The surface this nanobody covers on its target, a nucleotidyltransferase domain-containing protein from Bacillota, consists of a β-strand with an accessible edge, a helix beside it, and the loops and helical residues at either end. Everything said here about binding is inferred from computed structures, with no measurement behind it.

Target sequence: MPEASSDSRKNNSKARNTDLGEPISSLVHILSQVSEIERVILFGSRARGDHEERSDIDLAVDAPNMEIAKWDETCLLMAENSKTLLAIDLIWLQRAPNRLVQRIQSEGVIVFERENQSIH

Starting nanobody: QVQLQESGGGLVQAGGSLRLSCAASGRTDGISEIAWFRQTPGKEREFVAAIYWDDGETLYADSVKGRLTISRGNAKNTVSLQMNVLKPDDTAVYYCAAFRDSPYSAWLYWGQGTQVTVSS

Here is the predicted structure of the unmutated complex.
Amino acid sequence: MPEASSDSRKNNSKARNTDLGEPISSLVHILSQVSEIERVILFGSRARGDHEERSDIDLAVDAPNMEIAKWDETCLLMAENSKTLLAIDLIWLQRAPNRLVQRIQSEGVIVFERENQSIH
Amino acid sequence: QVQLQESGGGLVQAGGSLRLSCAASGRTDGISEIAWFRQTPGKEREFVAAIYWDDGETLYADSVKGRLTISRGNAKNTVSLQMNVLKPDDTAVYYCAAFRDSPYSAWLYWGQGTQVTVSS
Repeated sequence: MPEASSDSRKNNSKARNTDLGEPISSLVHILSQVSEIERVILFGSRARGDHEERSDIDLAVDAPNMEIAKWDETCLLMAENSKTLLAIDLIWLQRAPNRLVQRIQSEGVIVFERENQSIH
Repeated sequence: QVQLQESGGGLVQAGGSLRLSCAASGRTDGISEIAWFRQTPGKEREFVAAIYWDDGETLYADSVKGRLTISRGNAKNTVSLQMNVLKPDDTAVYYCAAFRDSPYSAWLYWGQGTQVTVSS
């Protein structure tokens, strides 16, 4: 899909790609410790680059083999270990409605992807 | 967006009591539980107590059972934490958190915190 956009937000795309630092890096690190998580995707205003300093952190979790009990544990892990007081919205990609998944796919930035062990 | 405001913190002597309050405002329709966490310098944020919105069930960390009581406050969308027989180890910043937990989403909102200091 071409990156063409007809509005002025297209001209601000560079800012959207530069703000993965803290606190997002720390949150992604927490999620990466959960072996069932295959990918973490940043979406919403922070992925689009139109966020404010106090904007929510919207993260989608791609975890096809995760069970609900592990999801609950992951949410608690985030609450106990996060270093931010910013609002966090976690979406379990496999349970999300199709429209939300399509939005995440269209605007999201993969911020963690688990490497499969190579058979080489 | 959900905004949370804590109140009631302060200085208290060991063995004393204190009542914290948390008021939620904004888009509160989705709140499934309100919880208290606490943090001392150099340590991870620690779960203290939670109350589930639908049925009023409560949950407590082992370290506070029998001394702390979480309950709904008198005003709509408020929660109180009654803290009795306080110990110096209870000294911390206490944070209110609001959670939503649904089949595909968990979001987590934080207050700014209120300091509790228990002197020996």

Numbering is sequential along each chain, not by an antibody scheme. The binder's CDR3 runs along the strand, with Tyr104, Ala106 and Leu108 forming backbone hydrogen bonds to target Trp92, Leu90 and Ile88, respectively. In the binder's framework, Phe37, Tyr95 and Trp110 cover a patch around target Ala79 and Leu85. Binder Glu44 forms a salt bridge with target Lys83, binder Arg45 hydrogen-bonds to the backbone of target Glu80 and Thr84, and binder Gln1 reaches target Asp56. Each mutant is made from, and compared with, the best design so far, called the incumbent.

The first mutant is Asp101Tyr + Pro103Asp + Tyr104Trp + Leu108Asp, all in CDR3. Asp101 has no lasting contact, and Pro103 grazes target Trp92 and Arg95. Tyr104 lies against target Ile91, Arg95, Ala96, Pro97 and Leu100, and Leu108 against target Ala79. Predicted affinity is lower. The mutant cannot be placed reliably on the target, so its contacts are unknown. Changing both strand-pairing residues may disturb the loop's fit, but no single substitution can be blamed.

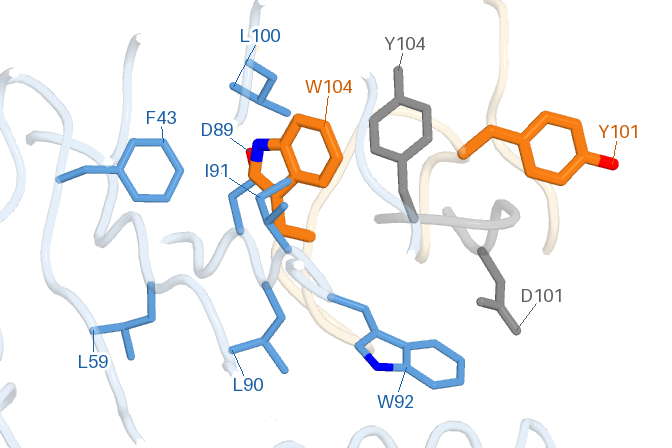
Tyr104Trp and Asp101Tyr are overlaid on the incumbent's pose near target Ile91, Trp92 and Leu100, with old side chains gray, new ones orange and target residues blue. In every panel, a dashed line is a polar contact in that particular model; only those that persist from model to model count as bonds in the text.

Pro103Asp alone replaces the proline that grazes target Trp92 and Arg95 with a more flexible, acidic residue. This is predicted to diminish binding. No dependable complex emerges to explain why, although proline's rigidity may help shape this version of the loop.

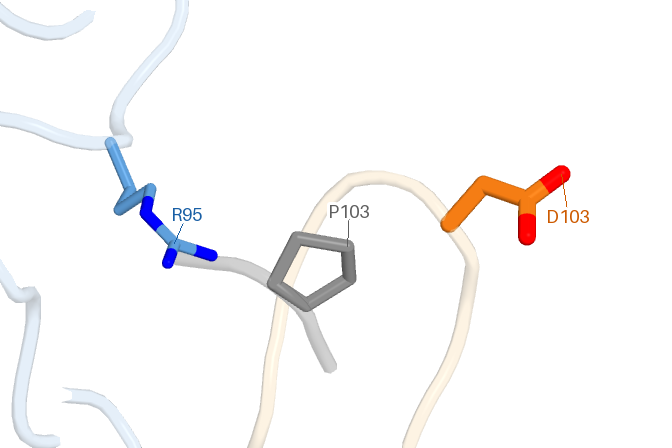
Pro103Asp is overlaid on the incumbent's pose beside target Arg95.

Trp107Ser removes a large CDR3 ring that rests on Asp89 in the target strand. Predicted affinity is much higher, and this mutant becomes the incumbent. Ser107 hydrogen-bonds to the same aspartate. A carboxylate is costly to shield from water without a polar partner, so a small hydroxyl probably suits it better than a bulky indole.

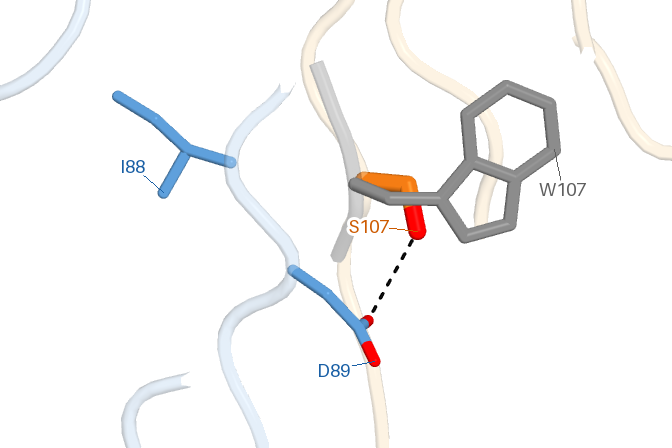
Trp107Ser is shown with target Ile88 and Asp89.

Leu108Ile moves the branch point of a side chain that touches target Ala79 and Ile88. Predicted affinity is about the same, and leucine stays. Ile108 keeps the contact with target Ala79 and the backbone bond to target Ile88, though it no longer packs against the latter. Either aliphatic shape seems adequate here.

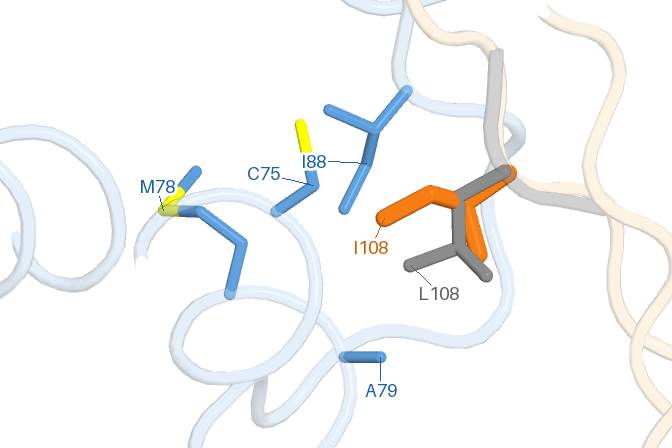
Leu108Ile is shown among target Cys75, Met78, Ala79 and Ile88.

Tyr104Asp puts a short acid in place of the ring that contacts target Ile91, Arg95, Ala96, Pro97 and Leu100. The substitution is predicted to diminish binding greatly and is dropped. There is no trustworthy bound structure, but the likely cause is that aspartate cannot cover this largely nonpolar patch and brings a charge to it instead.

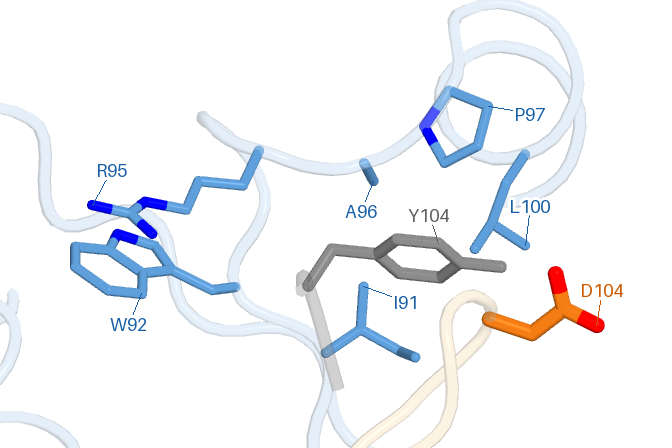
Tyr104Asp is overlaid on the incumbent's pose among target Ile91, Trp92, Arg95, Pro97 and Leu100.

Pro103Arg + Ser105Val + Ser107Gly + Leu108Phe changes much of the segment along the strand. Pro103 skims target Arg95, and Ser105 skims target Trp71, Leu90 and Ile91. Ser107 bonds to target Asp89, while Leu108 touches target Ala79 and Ile88. Predicted affinity is much lower, so the incumbent stands.

Val105 now meets target Ile91, Phe108 spreads over target Cys75, Met78, Ala79, Ile88 and Leu90, and the framework gains hydrogen bonds to target Asp56 and Ser82. However, Gly107 loses the bond to target Asp89, Arg103 sits near the like-charged target Arg95, and binder Asp101 approaches target Asp72. The lost bond and the repulsion plausibly outweigh the added packing, though their shares cannot be separated.

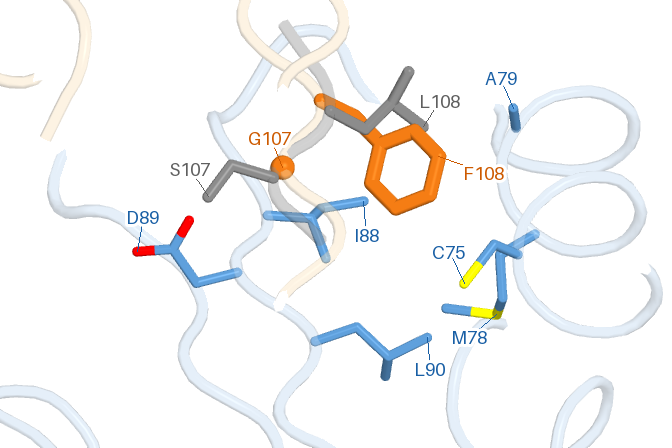
Leu108Phe and Ser107Gly are shown with target Cys75, Met78, Ala79, Ile88, Asp89 and Leu90.

Asp101His + Pro103Asp + Ala106Phe + Leu108Ile also lies wholly within CDR3. Asp101 has no regular partner, Pro103 skims target Arg95, Ala106 rests on target Trp71 and Cys75, and Leu108 touches target Ala79 and Ile88. The combination is predicted to boost binding, and all four substitutions are carried forward.

His101 hydrogen-bonds to target Asp72 and lies against it and Cys75 on the helix. Phe106 and Ile108 keep their predecessors' partners, while Asp103 only brushes target Ile68, Trp71, Trp92 and Arg95. Replacing an acid with a hydrogen-bond donor near target Asp72 is an appealing explanation, but it is not tested alone. Pro103Asp is unfavorable by itself in the starting design, so its effect either depends on its neighbors or is offset by them.

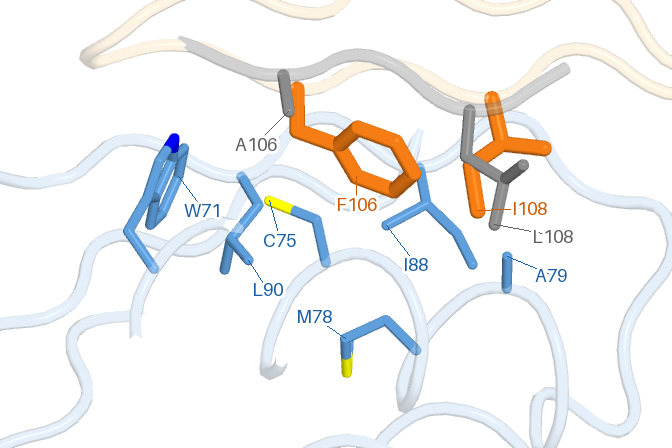
Ala106Phe and Leu108Ile are shown with target Trp71, Cys75, Met78, Ala79, Ile88 and Leu90.

His101Met exchanges the ring that contacts target Asp72 and Cys75 for a flexible, nonpolar chain. Predicted binding hardly changes, and histidine is retained. Met101 touches both residues without the hydrogen bond, while binder Glu44 regains its salt bridge to target Lys83. The histidine's bond therefore appears dispensable, and covering the helix or simply removing the acid may matter more.

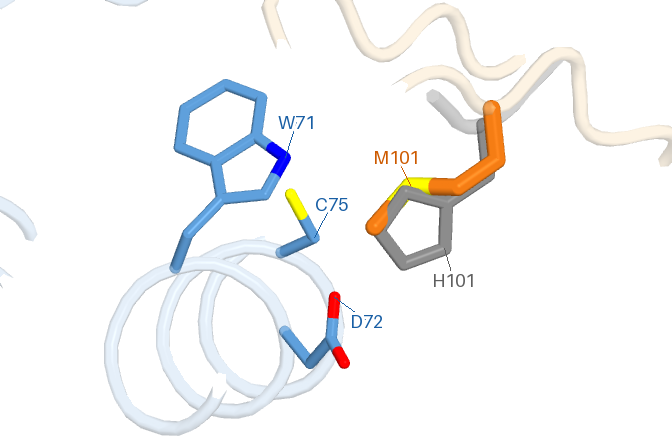
His101Met is shown beside target Trp71, Asp72 and Cys75.

Phe106Leu trims the side chain resting on target Trp71 and Cys75. The mutant is roughly level in predicted affinity and is not adopted. Leu106 gives up target Trp71 but keeps target Cys75 and the backbone bond to target Leu90, and the salt bridge to target Lys83 again appears. An aromatic ring seems optional here.

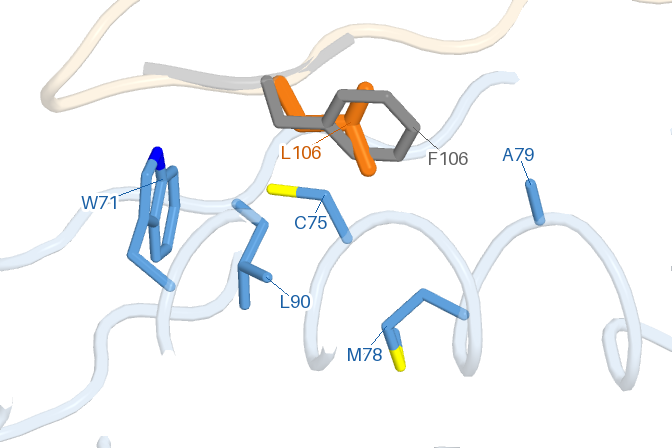
Phe106Leu is shown with target Trp71, Cys75 and Leu90.

Ser105Leu enlarges a residue that only skims target Trp71, Leu90 and Ile91. Predicted affinity holds steady, so serine remains. Leu105 settles against target Ile91, and binder Glu44 pairs with target Lys83. Extra nonpolar contact at this spot apparently adds little.

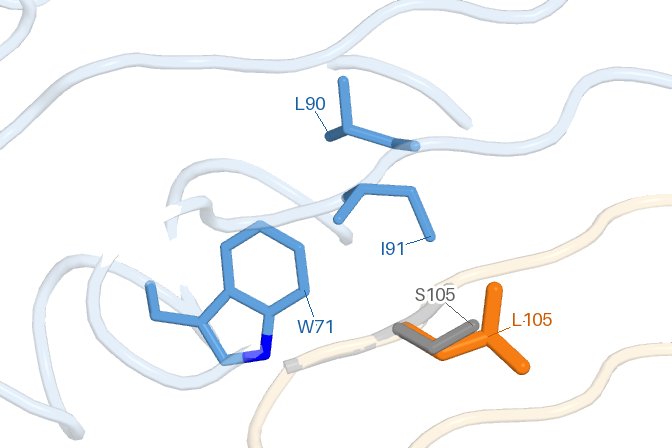
Ser105Leu is shown near target Trp71, Leu90 and Ile91.

Phe99Leu + His101Asn + Phe106Val + Ser107Asn alters CDR3 contacts with both helix and strand. Phe99 touches target Ala79, His101 target Asp72 and Cys75, Phe106 target Trp71 and Cys75, and Ser107 target Asp89. Predicted affinity is lower, and none of the substitutions is kept. Asn107 still bonds to target Asp89, but Leu99 merely grazes target Leu76, Asn101 has no stable partner, and Val106 loses target Trp71. Thinner coverage of the helix as a whole is a likely cause.

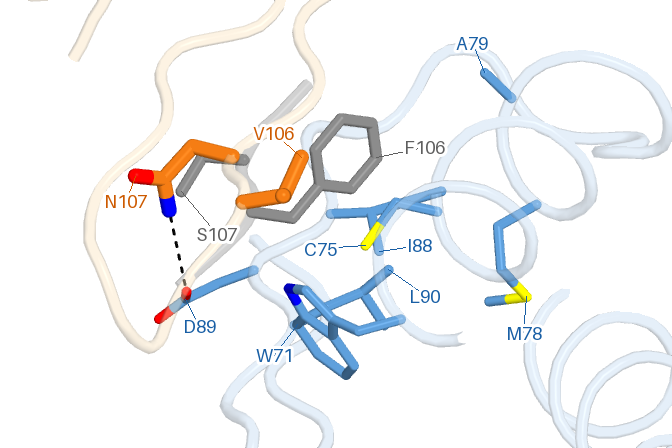
Phe106Val and Ser107Asn are shown with target Trp71, Cys75, Asp89 and Leu90.

Tyr109Gly removes the CDR3 side chain lying on Ala87, in the target loop just before the strand. It is predicted to diminish binding, so tyrosine stays. Gly109 makes no lasting contact, and binder Ser107 still touches target Asp89 but no longer hydrogen-bonds to it. Beyond the lost packing, glycine may loosen the backbone that positions the serine.

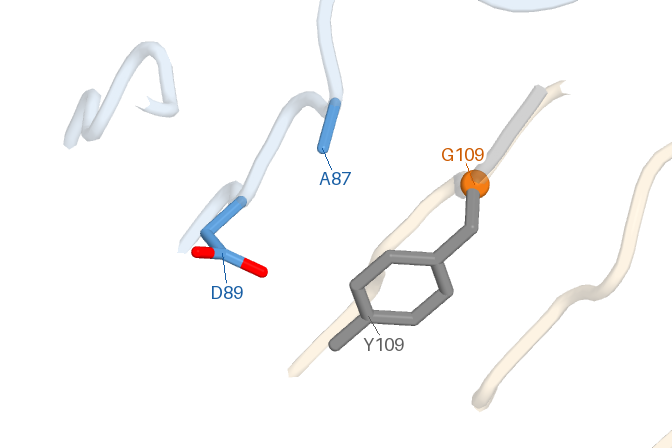
Tyr109Gly is shown with target Ala87 and Asp89.

Asp103Arg + Tyr104Val + Ser107Tyr + Ile108Ala returns to the strand-pairing segment. Asp103 makes only glancing contacts, including target Arg95, and Tyr104 lies against target Arg95, Ala96 and Pro97. Ser107 bonds to target Asp89, and Ile108 touches target Ala79 and Ile88. Predicted affinity is far lower, and the incumbent is unchanged. Without a credible placement, the reasons are conjecture: the packing side chains shrink, a bulky ring returns opposite target Asp89, and a positive charge arrives near target Arg95.

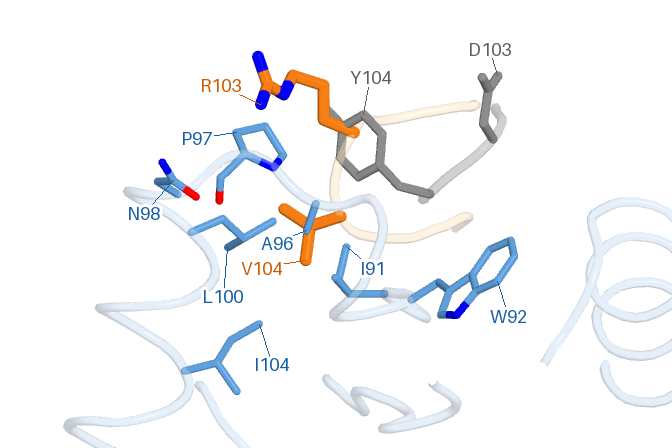
Tyr104Val and Asp103Arg are overlaid on the incumbent's pose near target Ile91, Trp92, Ala96, Pro97 and Leu100.

Ile108Lys introduces a charge where isoleucine touches target Ala79 and Ile88. Little changes in predicted affinity, and isoleucine is kept. Lys108 preserves the backbone bond to target Ile88 and adds hydrogen bonds to target Ser82 and the backbone of target Ala79. These polar partners probably compensate for the lost packing. Nearby, binder Phe106 takes over from Phe99 on target Ala79, binder Arg45 trades its bond to target Thr84 for contact with target Leu85, and the salt bridge to target Lys83 forms.

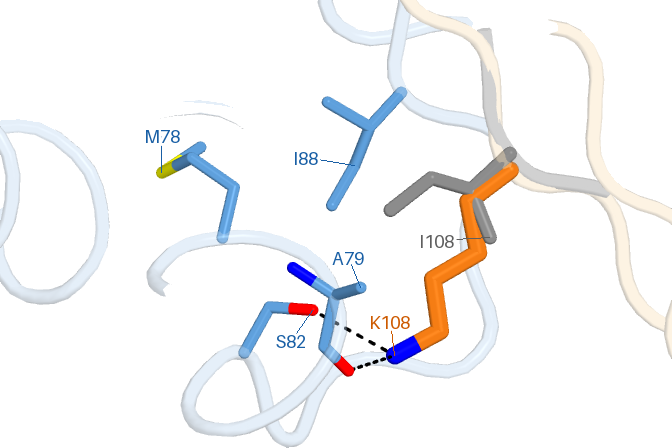
Ile108Lys is shown with target Met78, Ala79, Ser82 and Ile88.

Ile34Met changes a CDR1 residue that has no persistent contact with the target. Predicted affinity is higher, making this mutant the incumbent. Met34 does not engage the target either, but binder Ile108 now also reaches target Met78. The methionine may adjust how CDR3 sits on the nanobody's body, though the contacts do not establish a mechanism.

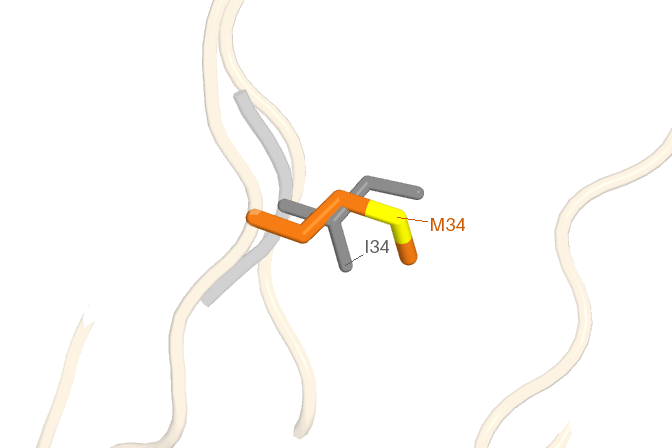
Ile34Met is shown with no target residue close enough to draw.

Ser32Asn alters another CDR1 residue without a regular target partner. Predicted binding is essentially unchanged, and serine stays. Asn32 also remains off the target. Elsewhere, binder Ser102 gains a backbone hydrogen bond to target Trp71 and binder Asp103 forms a salt bridge with target Arg95, while binder Tyr104 loses target Ile91 and Leu100. These shifts may cancel out.

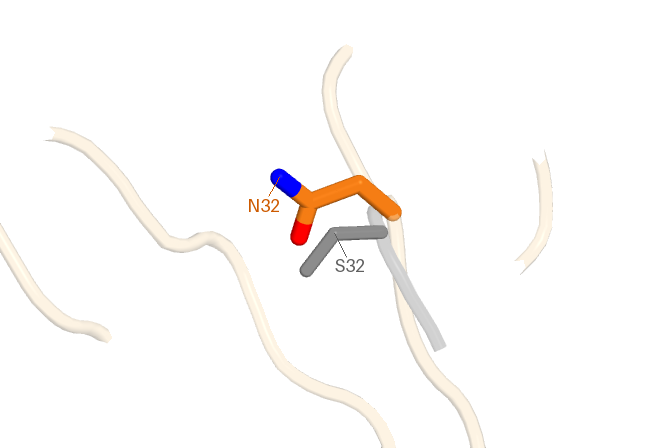
Ser32Asn is shown with no target residue within drawing range.

Tyr52Trp enlarges a CDR2 aromatic that makes no sustained contact with the target. Predicted affinity is comparable, and the substitution is not taken up. Trp52 finds no stable partner either, which fits a position outside the interface.

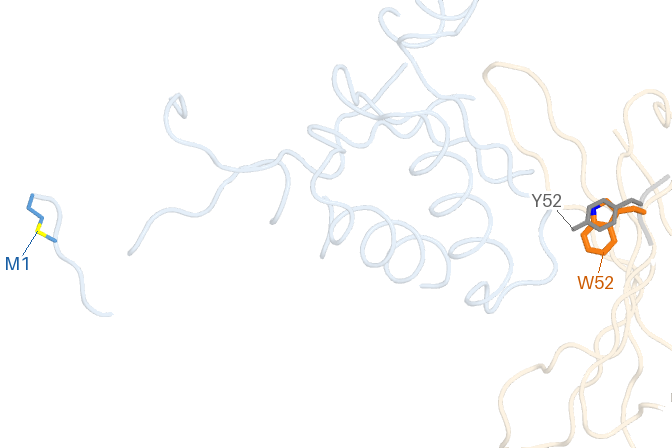
Tyr52Trp is shown with target Met1.

The best design overall is the starting nanobody with Ile34Met + Asp101His + Pro103Asp + Ala106Phe + Trp107Ser + Leu108Ile. Its predicted affinity is much higher than at the start, and its interface is modelled with confidence.

Final nanobody: QVQLQESGGGLVQAGGSLRLSCAASGRTDGISEMAWFRQTPGKEREFVAAIYWDDGETLYADSVKGRLTISRGNAKNTVSLQMNVLKPDDTAVYYCAAFRHSDYSFSIYWGQGTQVTVSS

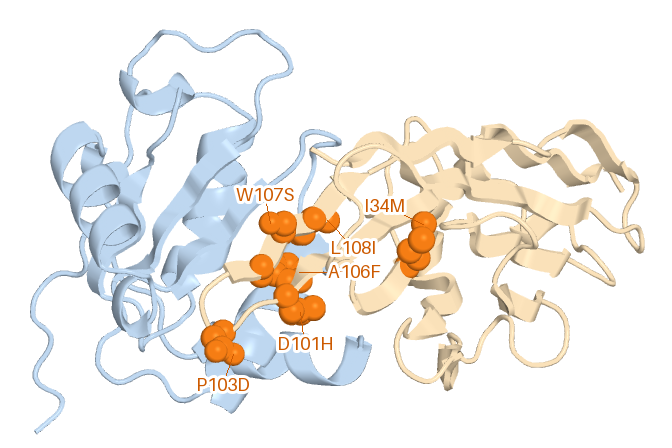
The whole final complex is shown with the target pale blue, the binder pale orange and the side chains that differ from the start as orange spheres.

The predictions favor a binder whose positions 104, 106 and 108 pair with the backbone of the target strand, supported by Phe99 on target Ala79, Tyr95 and Trp110 on target Leu85, and Arg45 at target Ser82 and Thr84. The clearest side-chain preferences are tyrosine at binder position 104 for the patch around target Pro97, a small hydrogen-bonding serine at 107 for target Asp89, and tyrosine at 109 over target Ala87. Methionine at binder position 34 is also favored, apparently indirectly.

Toward the helix the binder has more latitude: histidine or methionine at 101, phenylalanine or leucine at 106, and leucine, isoleucine or a hydrogen-bonded lysine at 108. The contacts of His101 are not a steady feature of the final model, so they deserve less weight. The predictions argue against an acid at binder position 104, a bulky ring at 107 and glycine at 109, and they give no support to Pro103Asp on its own. More tentatively, because the evidence comes from combined substitutions, they disfavor placing like charges near target Asp72 or Arg95 and shrinking several helix-facing side chains at once.